# Stepwise changes to a minibinder against a gammaproteobacterial acyltransferase

The target was an acyltransferase from Gammaproteobacteria.

Target sequence: MVTLNQLIHKIYLYFLMKRNPIKFAVVIGVKVGRNCRIIRPNSGTFGSEPYLVDIGDNVTVAKGVEFITHDGSLQLFRAKEPLIELFDKVTIGDNVFVGVNSVLLPGTTIQNNVIVGAGSIVKGILEENSVYAGVPAKYICSLDEFLTRNRSRFSYFRDLNAEDKRKAIIERFIS

Starting binder sequence: EEFSEDFYDELIEIADEALEAFDDDEDGDDEDDEEVFKRIMREVLTKAIETGNEENKEKLREVLEKIMRRPFN

In silico complex, binder last:
């Protein structure tokens, strides 16, 4: 049961979540830098304490990423210690890409210029200029090394319209 | 006055329908998010009030009136 003001606020947040994900994040308390993309968030994306999430500049948060600021597993101990809780920050620096469906656990710090591979479970510190992936996420290579290793796989289609891009992709990979 | 989760879910369904219907109208409009929200919600709530049952009409009117007057800052 909620008051009229609470009801309207919840609906407005839902609207923002769909129409302006960056503003949604800021309104619920996330600190978000410039030039970020937050892809298709849901009500749980930024955890139960979004004010513990800090995101720098030029960060892409792909869909399905979860920021976890609270460790609910302490429930197992609350019969004996009923007041305990565990909260921690999740901090992302600048120029970071967080891959689809990754989970960032409490206390995660992602430094500048980092790629997190899709489906990763991240805890602790991810060092700058690096690629991390896996469950749990581990160092894969430097960011420069990633660029060098993959250069022959690059395509250069970003300035094509949708029709021409589709044709170029099909020509390169299917025909 | 307090409102149930079932009523909230109903409003979310109305909002989803409106968001899908009005997506292409935004290409030529430079309104901020609050004004777009008010315009969309006025349109769909007015229709829901006209076609809804008597039980929900008064609640929907309260929501509409509050949305149109509410500052969102």
């Amino acid at each position: 049961m909620v008051t009229l003001n609470q009801l309207i606020h919840k609906i407005y947040l839902y609207f923002l979540m769909k129409r302006n994900p960056i503003k949604f994040a800021v309104v619920i308390g996330v600190k978000v830098g410039r030039n970020c993309r937050i892809i298709r968030p849901n009500s749980g994306t930024f955890g139960s304490e979004p004010y513990l999430v800090d995101i720098g500049d030029n960060v892409t948060v792909a869909k399905g990423v979860e920021f976890i600021t609270h460790d609910g597993s302490l429930q197992l101990f609350r019969a004996k210690e009923p007041l305990i809780e565990l909260f921690d920050k999740v901090t992302i620096g600048d120029n970071v890409f967080v891959g689809v469906n990754s989970v960032l656990l409490p206390g995660t710090t992602i430094q500048n210029n980092v790629i997190v591979g899709a489906g990763s479970i991240v805890k602790g510190i991810l060092e700058e200029n690096s690629v991390y992936a896996g469950v749990p996420a581990k160092y894969i290579c430097s960011l420069d090394e990633f660029l060098t290793r993959n250069r022959s796989r690059f395509s250069y289609f970003r300035d094509l319209n949708a029709e021409d891009k589709r044709k170029a992709i099909i020509e390169r990979f299917i025909s | 006055e307090e409102f149930s989760e079932d009523f909230y879910d109903e409003l979310i369904e109305i909002a989803d329908e409106a968001l899908e219907a009005f997506d292409d109208d935004e290409d030529g409009d430079d309104e901020d998010d609050e004004e777009v929200f008010k315009r969309i919600m006025r349109e769909v709530l007015t229709k829901a009030i006209e076609t809804g049952n008597e039980e929900n009409k008064e609640k929907l009117r309260e929501v509409l009136e509050k949305i149109m007057r509410r500052p969102f800052n």

All structures and binding outcomes described here were predicted by computation, and none was measured in an assay.

## Step 1. E26S

When E26S was modeled, the stability of the complex was essentially unaffected. Binder position 26 lay in a loop, where neither glutamate nor serine made steady contact with the target. Elsewhere, binder E2 came to rest against target V2, and binder E62 against target L4, without evident benefit. The starting design remained the template, the best design so far and the basis for the next change.

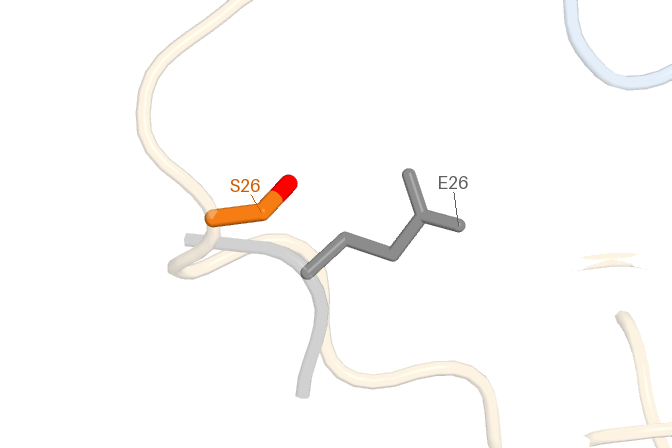
The E26S site with the old binder laid onto the new pose, the old side chain gray and the new one orange; target residues, blue in the close-ups, are too distant to be drawn here. Each close-up shows one of several predicted models, with close polar atoms joined by dashes; the text counts only contacts that most of the models share.

## Step 2. F37W

With F37W, the predicted affinity for the target fell sharply. F37, in the binder's second helix, had packed against target I11, Y12 and F15, a hydrophobic patch well suited to a phenyl ring. The tryptophan variant could not be placed on the target with confidence, so its contacts could not be compared. The larger indole ring may have been too bulky for the site. F37 was retained.

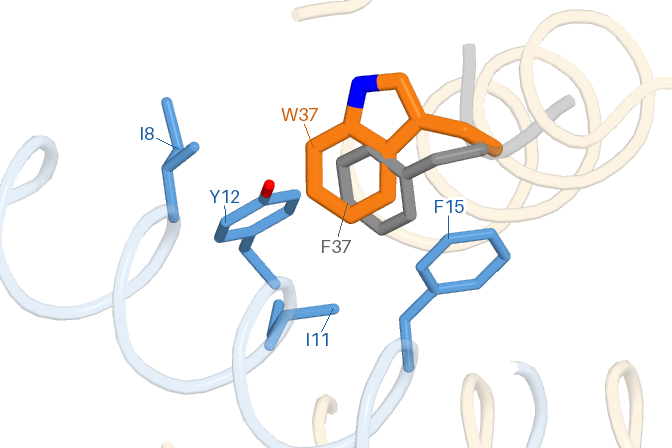
F37W, shown with target I8, I11, Y12 and F15.

## Step 3. K66E

The net result of K66E was improved predicted binding. In the binder's third helix, K66 had packed against target L4 and I8 and formed a hydrogen bond to N5. Glutamate kept the packing but lost that bond, and binder R70 bonded to N5 instead. Binder E62 also gained contact with target L4, and binder L19 with target Y14.

Positions 66 and 70 were about one helical turn apart, so replacing a positive charge with a negative one may have helped hold the arginine near N5. The K66E design became the template.

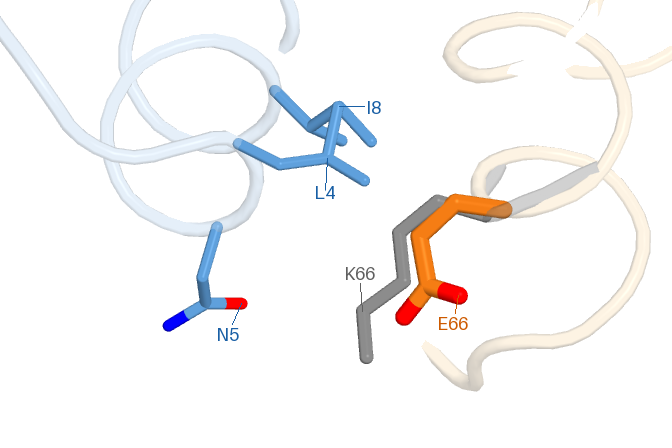
K66E, shown with target L4, N5 and I8.

## Step 4. Y8E

Y8E was evaluated, and the computed affinity worsened. Y8, in the binder's first helix, had lain against target L7, K10 and I11. Glutamate still touched L7 and K10 and formed a salt bridge with the lysine, but it lost I11. A backbone hydrogen bond also appeared between binder E1 and target L4. These polar gains apparently did not make up for the aromatic ring's coverage of a largely hydrophobic surface, and the change was discarded.

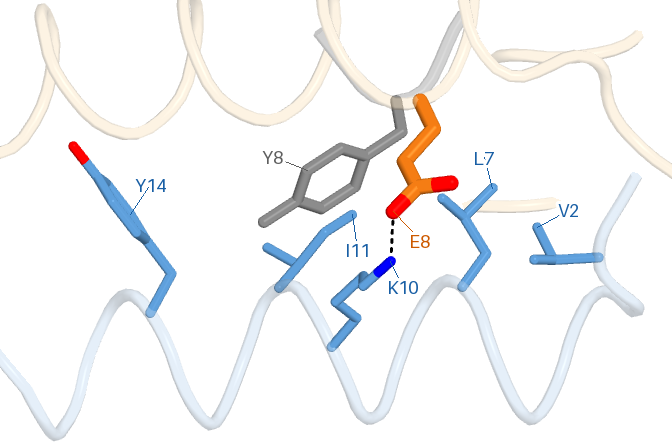
Y8E, shown with target V2, L7, K10, I11 and Y14.

## Step 5. E2L and L11I

When E2L and L11I were modeled together, the complex was stabilized. In the binder's N-terminal loop, E2 had packed against target M1, whereas leucine reached both M1 and T3. In the first helix, binder L11 had contacted target L7 and I11, and the isoleucine kept only the contact with target I11.

A nonpolar side chain plausibly suited the target's N-terminal methionine better than a carboxylate did. Neither change was tested alone, however, so the gain could not be assigned to either. Both entered the template.

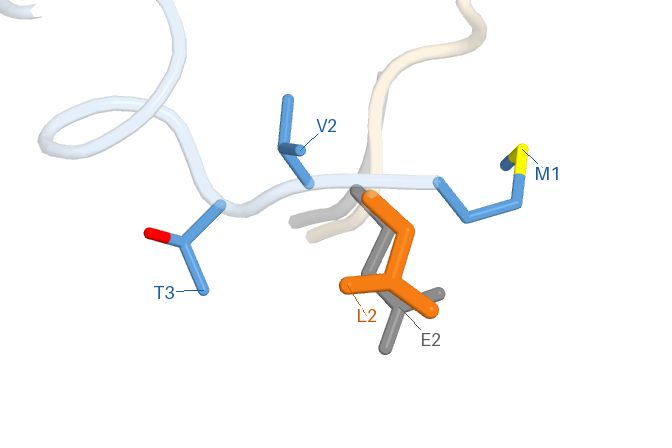
E2L, shown with target M1, V2 and T3.

## Step 6. E5W

With E5W, the predicted affinity stayed about where it was. E5, in the binder's first helix, had formed a salt bridge with target K10. Tryptophan replaced this with packing against K10 and V2. The charge pair and the nonpolar contact appeared to be of similar value at this site, and the template kept E5.

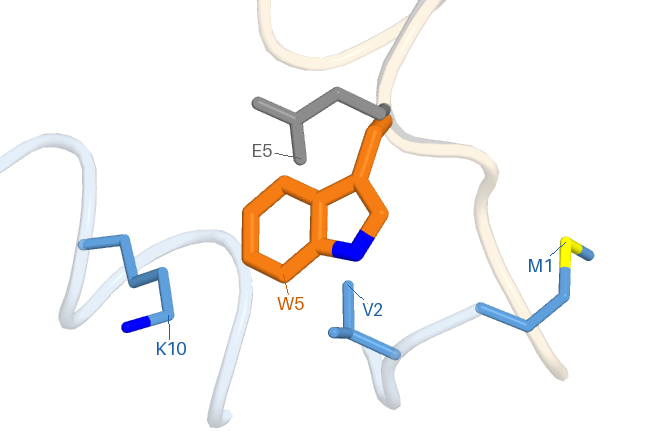
E5W, shown with target M1, V2 and K10.

## Step 7. F3S and L19F

Taken together, F3S and L19F gave poorer predicted binding. Binder F3 had packed against target T3, L4 and L7 while its backbone formed a hydrogen bond with that of V2. Serine kept no steady contact. In the first helix, binder L19 had touched target Y14 and F15, and phenylalanine extended this to I11 and K18.

The neighboring contacts also shifted. Binder F7 lost target L7, binder Y8 exchanged target K10 and I11 for V2, and binder I12 gained target L7 and K10. Loss of the F3 anchor was a plausible cause of the decline, although the paired test could not separate it from an effect of L19F. Neither change was kept.

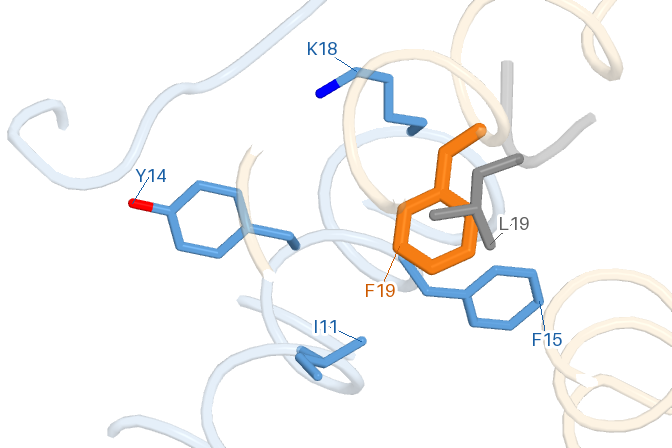
L19F, shown with target I11, Y14, F15 and K18.

## Step 8. E66W and I67M

E66W and I67M were evaluated as a pair, and the computed affinity worsened greatly. Both third-helix positions kept their partners, with residue 66 against target L4 and I8 and residue 67 against I8. However, the hydrogen bond from binder R70 to target N5, which had appeared with K66E, was lost. This was consistent with a supporting role for E66, but the contacts alone did not explain so large a decline or show which change caused it. The template was unchanged.

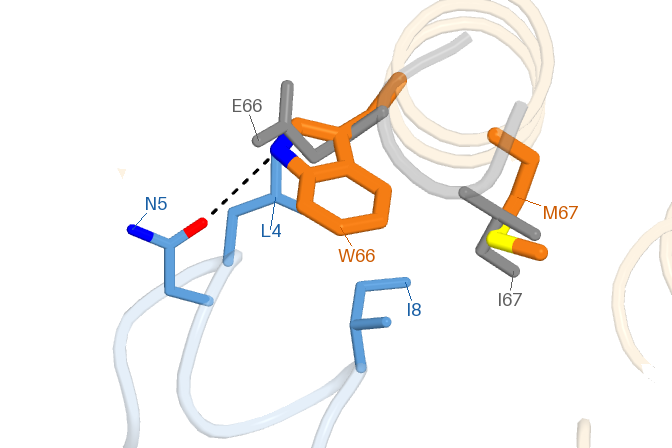
E66W and I67M, shown with target L4, N5 and I8.

## Step 9. V36F and F37L

When V36F and F37L were modeled together, the complex was strongly destabilized. In the binder's second helix, phenylalanine at position 36 contacted target F15 and R19, as valine had. Leucine at position 37 kept target Y12 and F15 but no longer reached I11, and binder F22 lost its contact with target R19. The smaller residue at 37 may have left the hydrophobic patch underfilled, though crowding by F36 could also have contributed. Both changes were discarded.

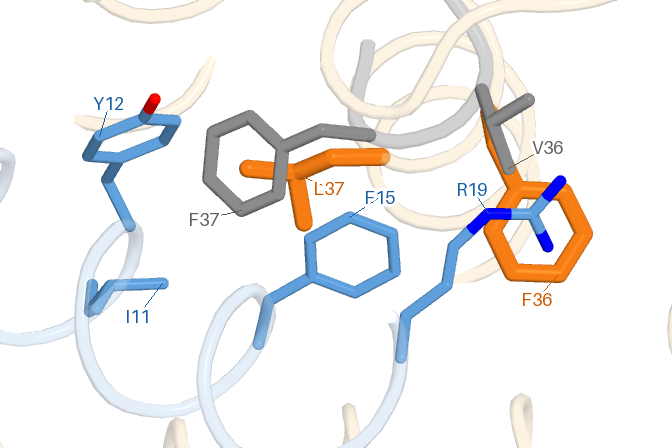
F37L and V36F, shown with target I11, Y12, F15 and R19.

## Step 10. A15L

With A15L, the predicted affinity rose. A15, in the binder's first helix, had made no steady contact with the target. Leucine extended toward target I11, Y14 and F15 but only grazed them, so direct contacts explained the gain incompletely. The longer side chain may have filled space at the edge of this hydrophobic patch or steadied the binder's own helices. A15L was added to the template.

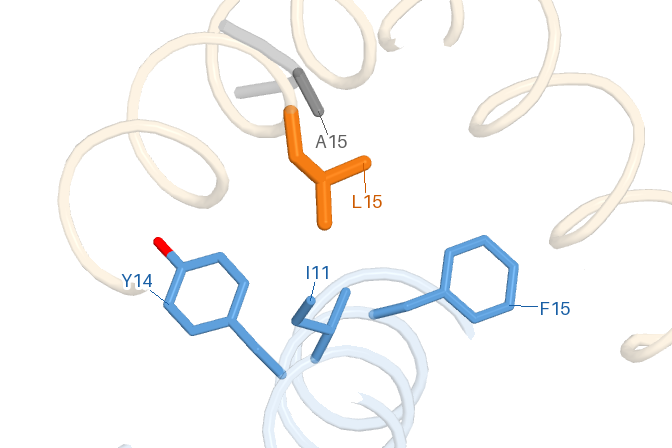
A15L, shown with target I11, Y14 and F15.

## Step 11. F37V

The net result of F37V was much poorer predicted binding. Like leucine before it, valine at binder position 37 kept target Y12 and F15 but lost I11. Binder R70 also lost its packing against target I8, while binder E34 gained contact with Y12.

Because this change was made alone, it showed that shrinking residue 37 was enough to cause a large predicted loss. Together with the tryptophan result, it suggested a site closely matched to phenylalanine in size and shape. F37 stayed in the template.

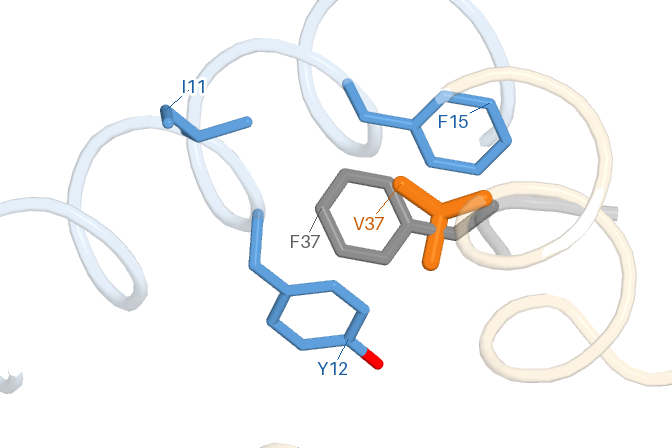
F37V, shown with target I11, Y12 and F15.

## Step 12. E1D and E62R

E1D and E62R were evaluated together, and the computed affinity was roughly maintained. At the binder's N terminus, aspartate brushed target V2, T3 and L4 as lightly as glutamate had. In the third helix, binder E62 had packed against target L4, whereas arginine made only marginal contact. The tolerance of this pair, which included a charge reversal, suggested that both sites were peripheral. Neither change was carried forward.

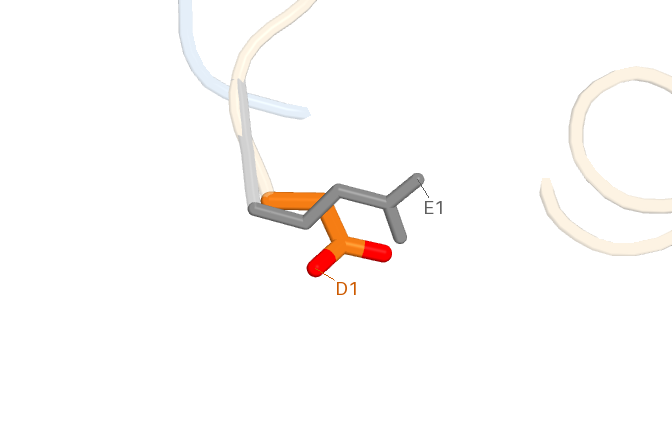
The E1D site, with no target residue near enough to be drawn.

## Step 13. E1L

When E1L was modeled, the stability of the complex changed little. Leucine at the binder's first position made the same faint contacts with target V2, T3 and L4 as the acidic residues had. A hydrophobic side chain probably offered nothing where so little of it could be buried, and E1 was retained.

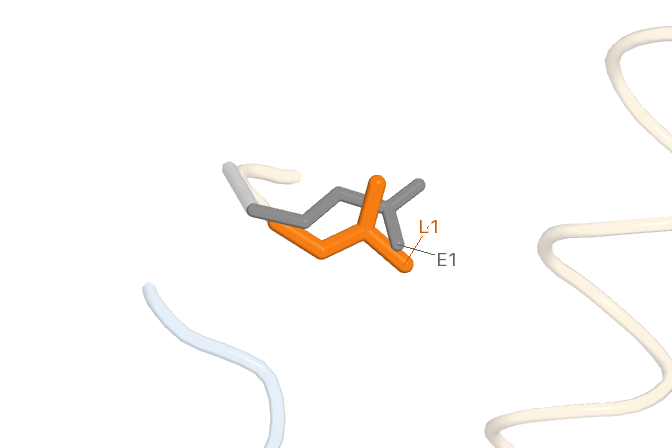
The E1L site, with no target residue within drawing range.

## Step 14. V36L and I67V

With V36L and I67V, the predicted affinity remained about the same. Binder residue 36 still packed against target F15, and binder residue 67 against target I8. Both sites appeared to accept a modest difference in aliphatic size, although opposing effects could have canceled. The template kept V36 and I67.

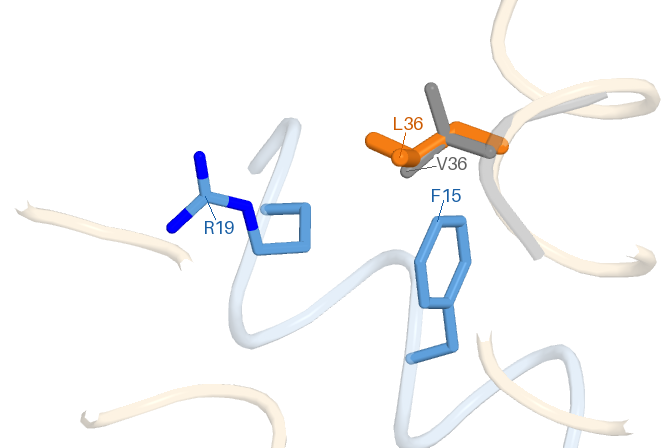
V36L, shown with target F15 and R19.

## Step 15. F22D

On balance, F22D left predicted binding essentially unaffected. F22, in the binder's first helix, had packed against target R19, and aspartate formed a salt bridge with the same residue. Arginine can pair with either an aromatic face or a carboxylate, and here the two seemed about equivalent. The change was not adopted.

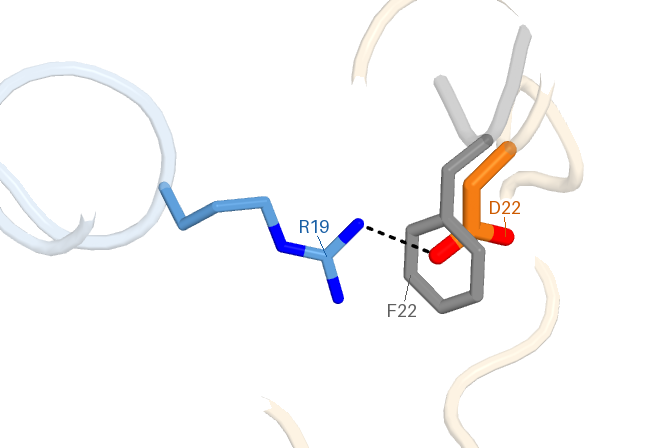
F22D, shown with target R19.

## Step 16. N73S

N73S was evaluated, and the computed affinity held roughly steady. N73, the binder's C-terminal residue, had made backbone hydrogen bonds with target Y12 and K23. Serine only skimmed Y12, K23 and V27. The terminal bonds thus appeared to contribute little, perhaps because they were exposed to solvent. N73 was retained.

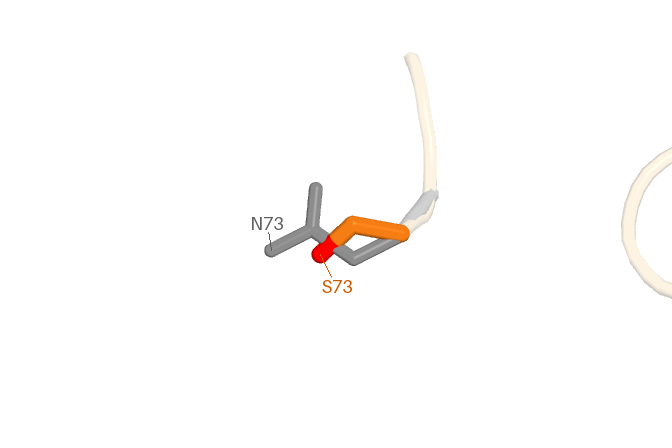
The N73S site, with no target residue close enough to be shown.

## Final design

The best design was the template from step 10, which carried E2L, L11I, A15L and K66E. It was predicted to bind far better than the starting design, and its interface was modeled with confidence.

Final binder sequence: ELFSEDFYDEIIEILDEALEAFDDDEDGDDEDDEEVFKRIMREVLTKAIETGNEENKEKLREVLEEIMRRPFN

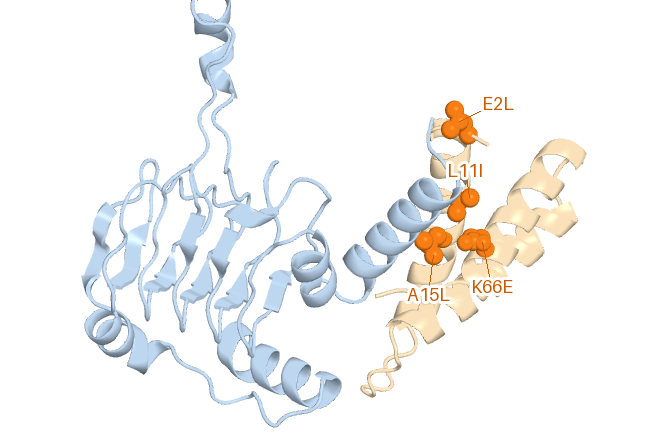
The whole final complex, with the target pale blue, the binder pale orange and the side chains that differ from the start shown as orange spheres.

## Features favored by the predictions

The predictions favored hydrophobic coverage of the target's N-terminal helical surface, particularly L4, L7, I8, I11, Y12, Y14 and F15. The clearest requirement was phenylalanine at binder position 37, against target I11, Y12 and F15. Tyrosine was preferred to glutamate at binder position 8, and leucine to alanine at 15. Glutamate was favored at 66, where it accompanied a hydrogen bond from binder R70 to target N5. Binder F3, L2 and I11 were supported only by paired changes. Binder D16, bonded to target Y14, and D33, paired with target N20 and K23, supplied polar contacts that were never varied.

Binder positions 1, 5, 22, 26, 62 and 73 tolerated the replacements tried, as did 36 and 67 when changed conservatively together. The predictions argued against enlarging or shrinking F37, trading the Y8 ring for a salt bridge, and combining F3S with L19F or E66W with I67M. Added bulk or a new charge pair was not in itself enough to improve predicted binding.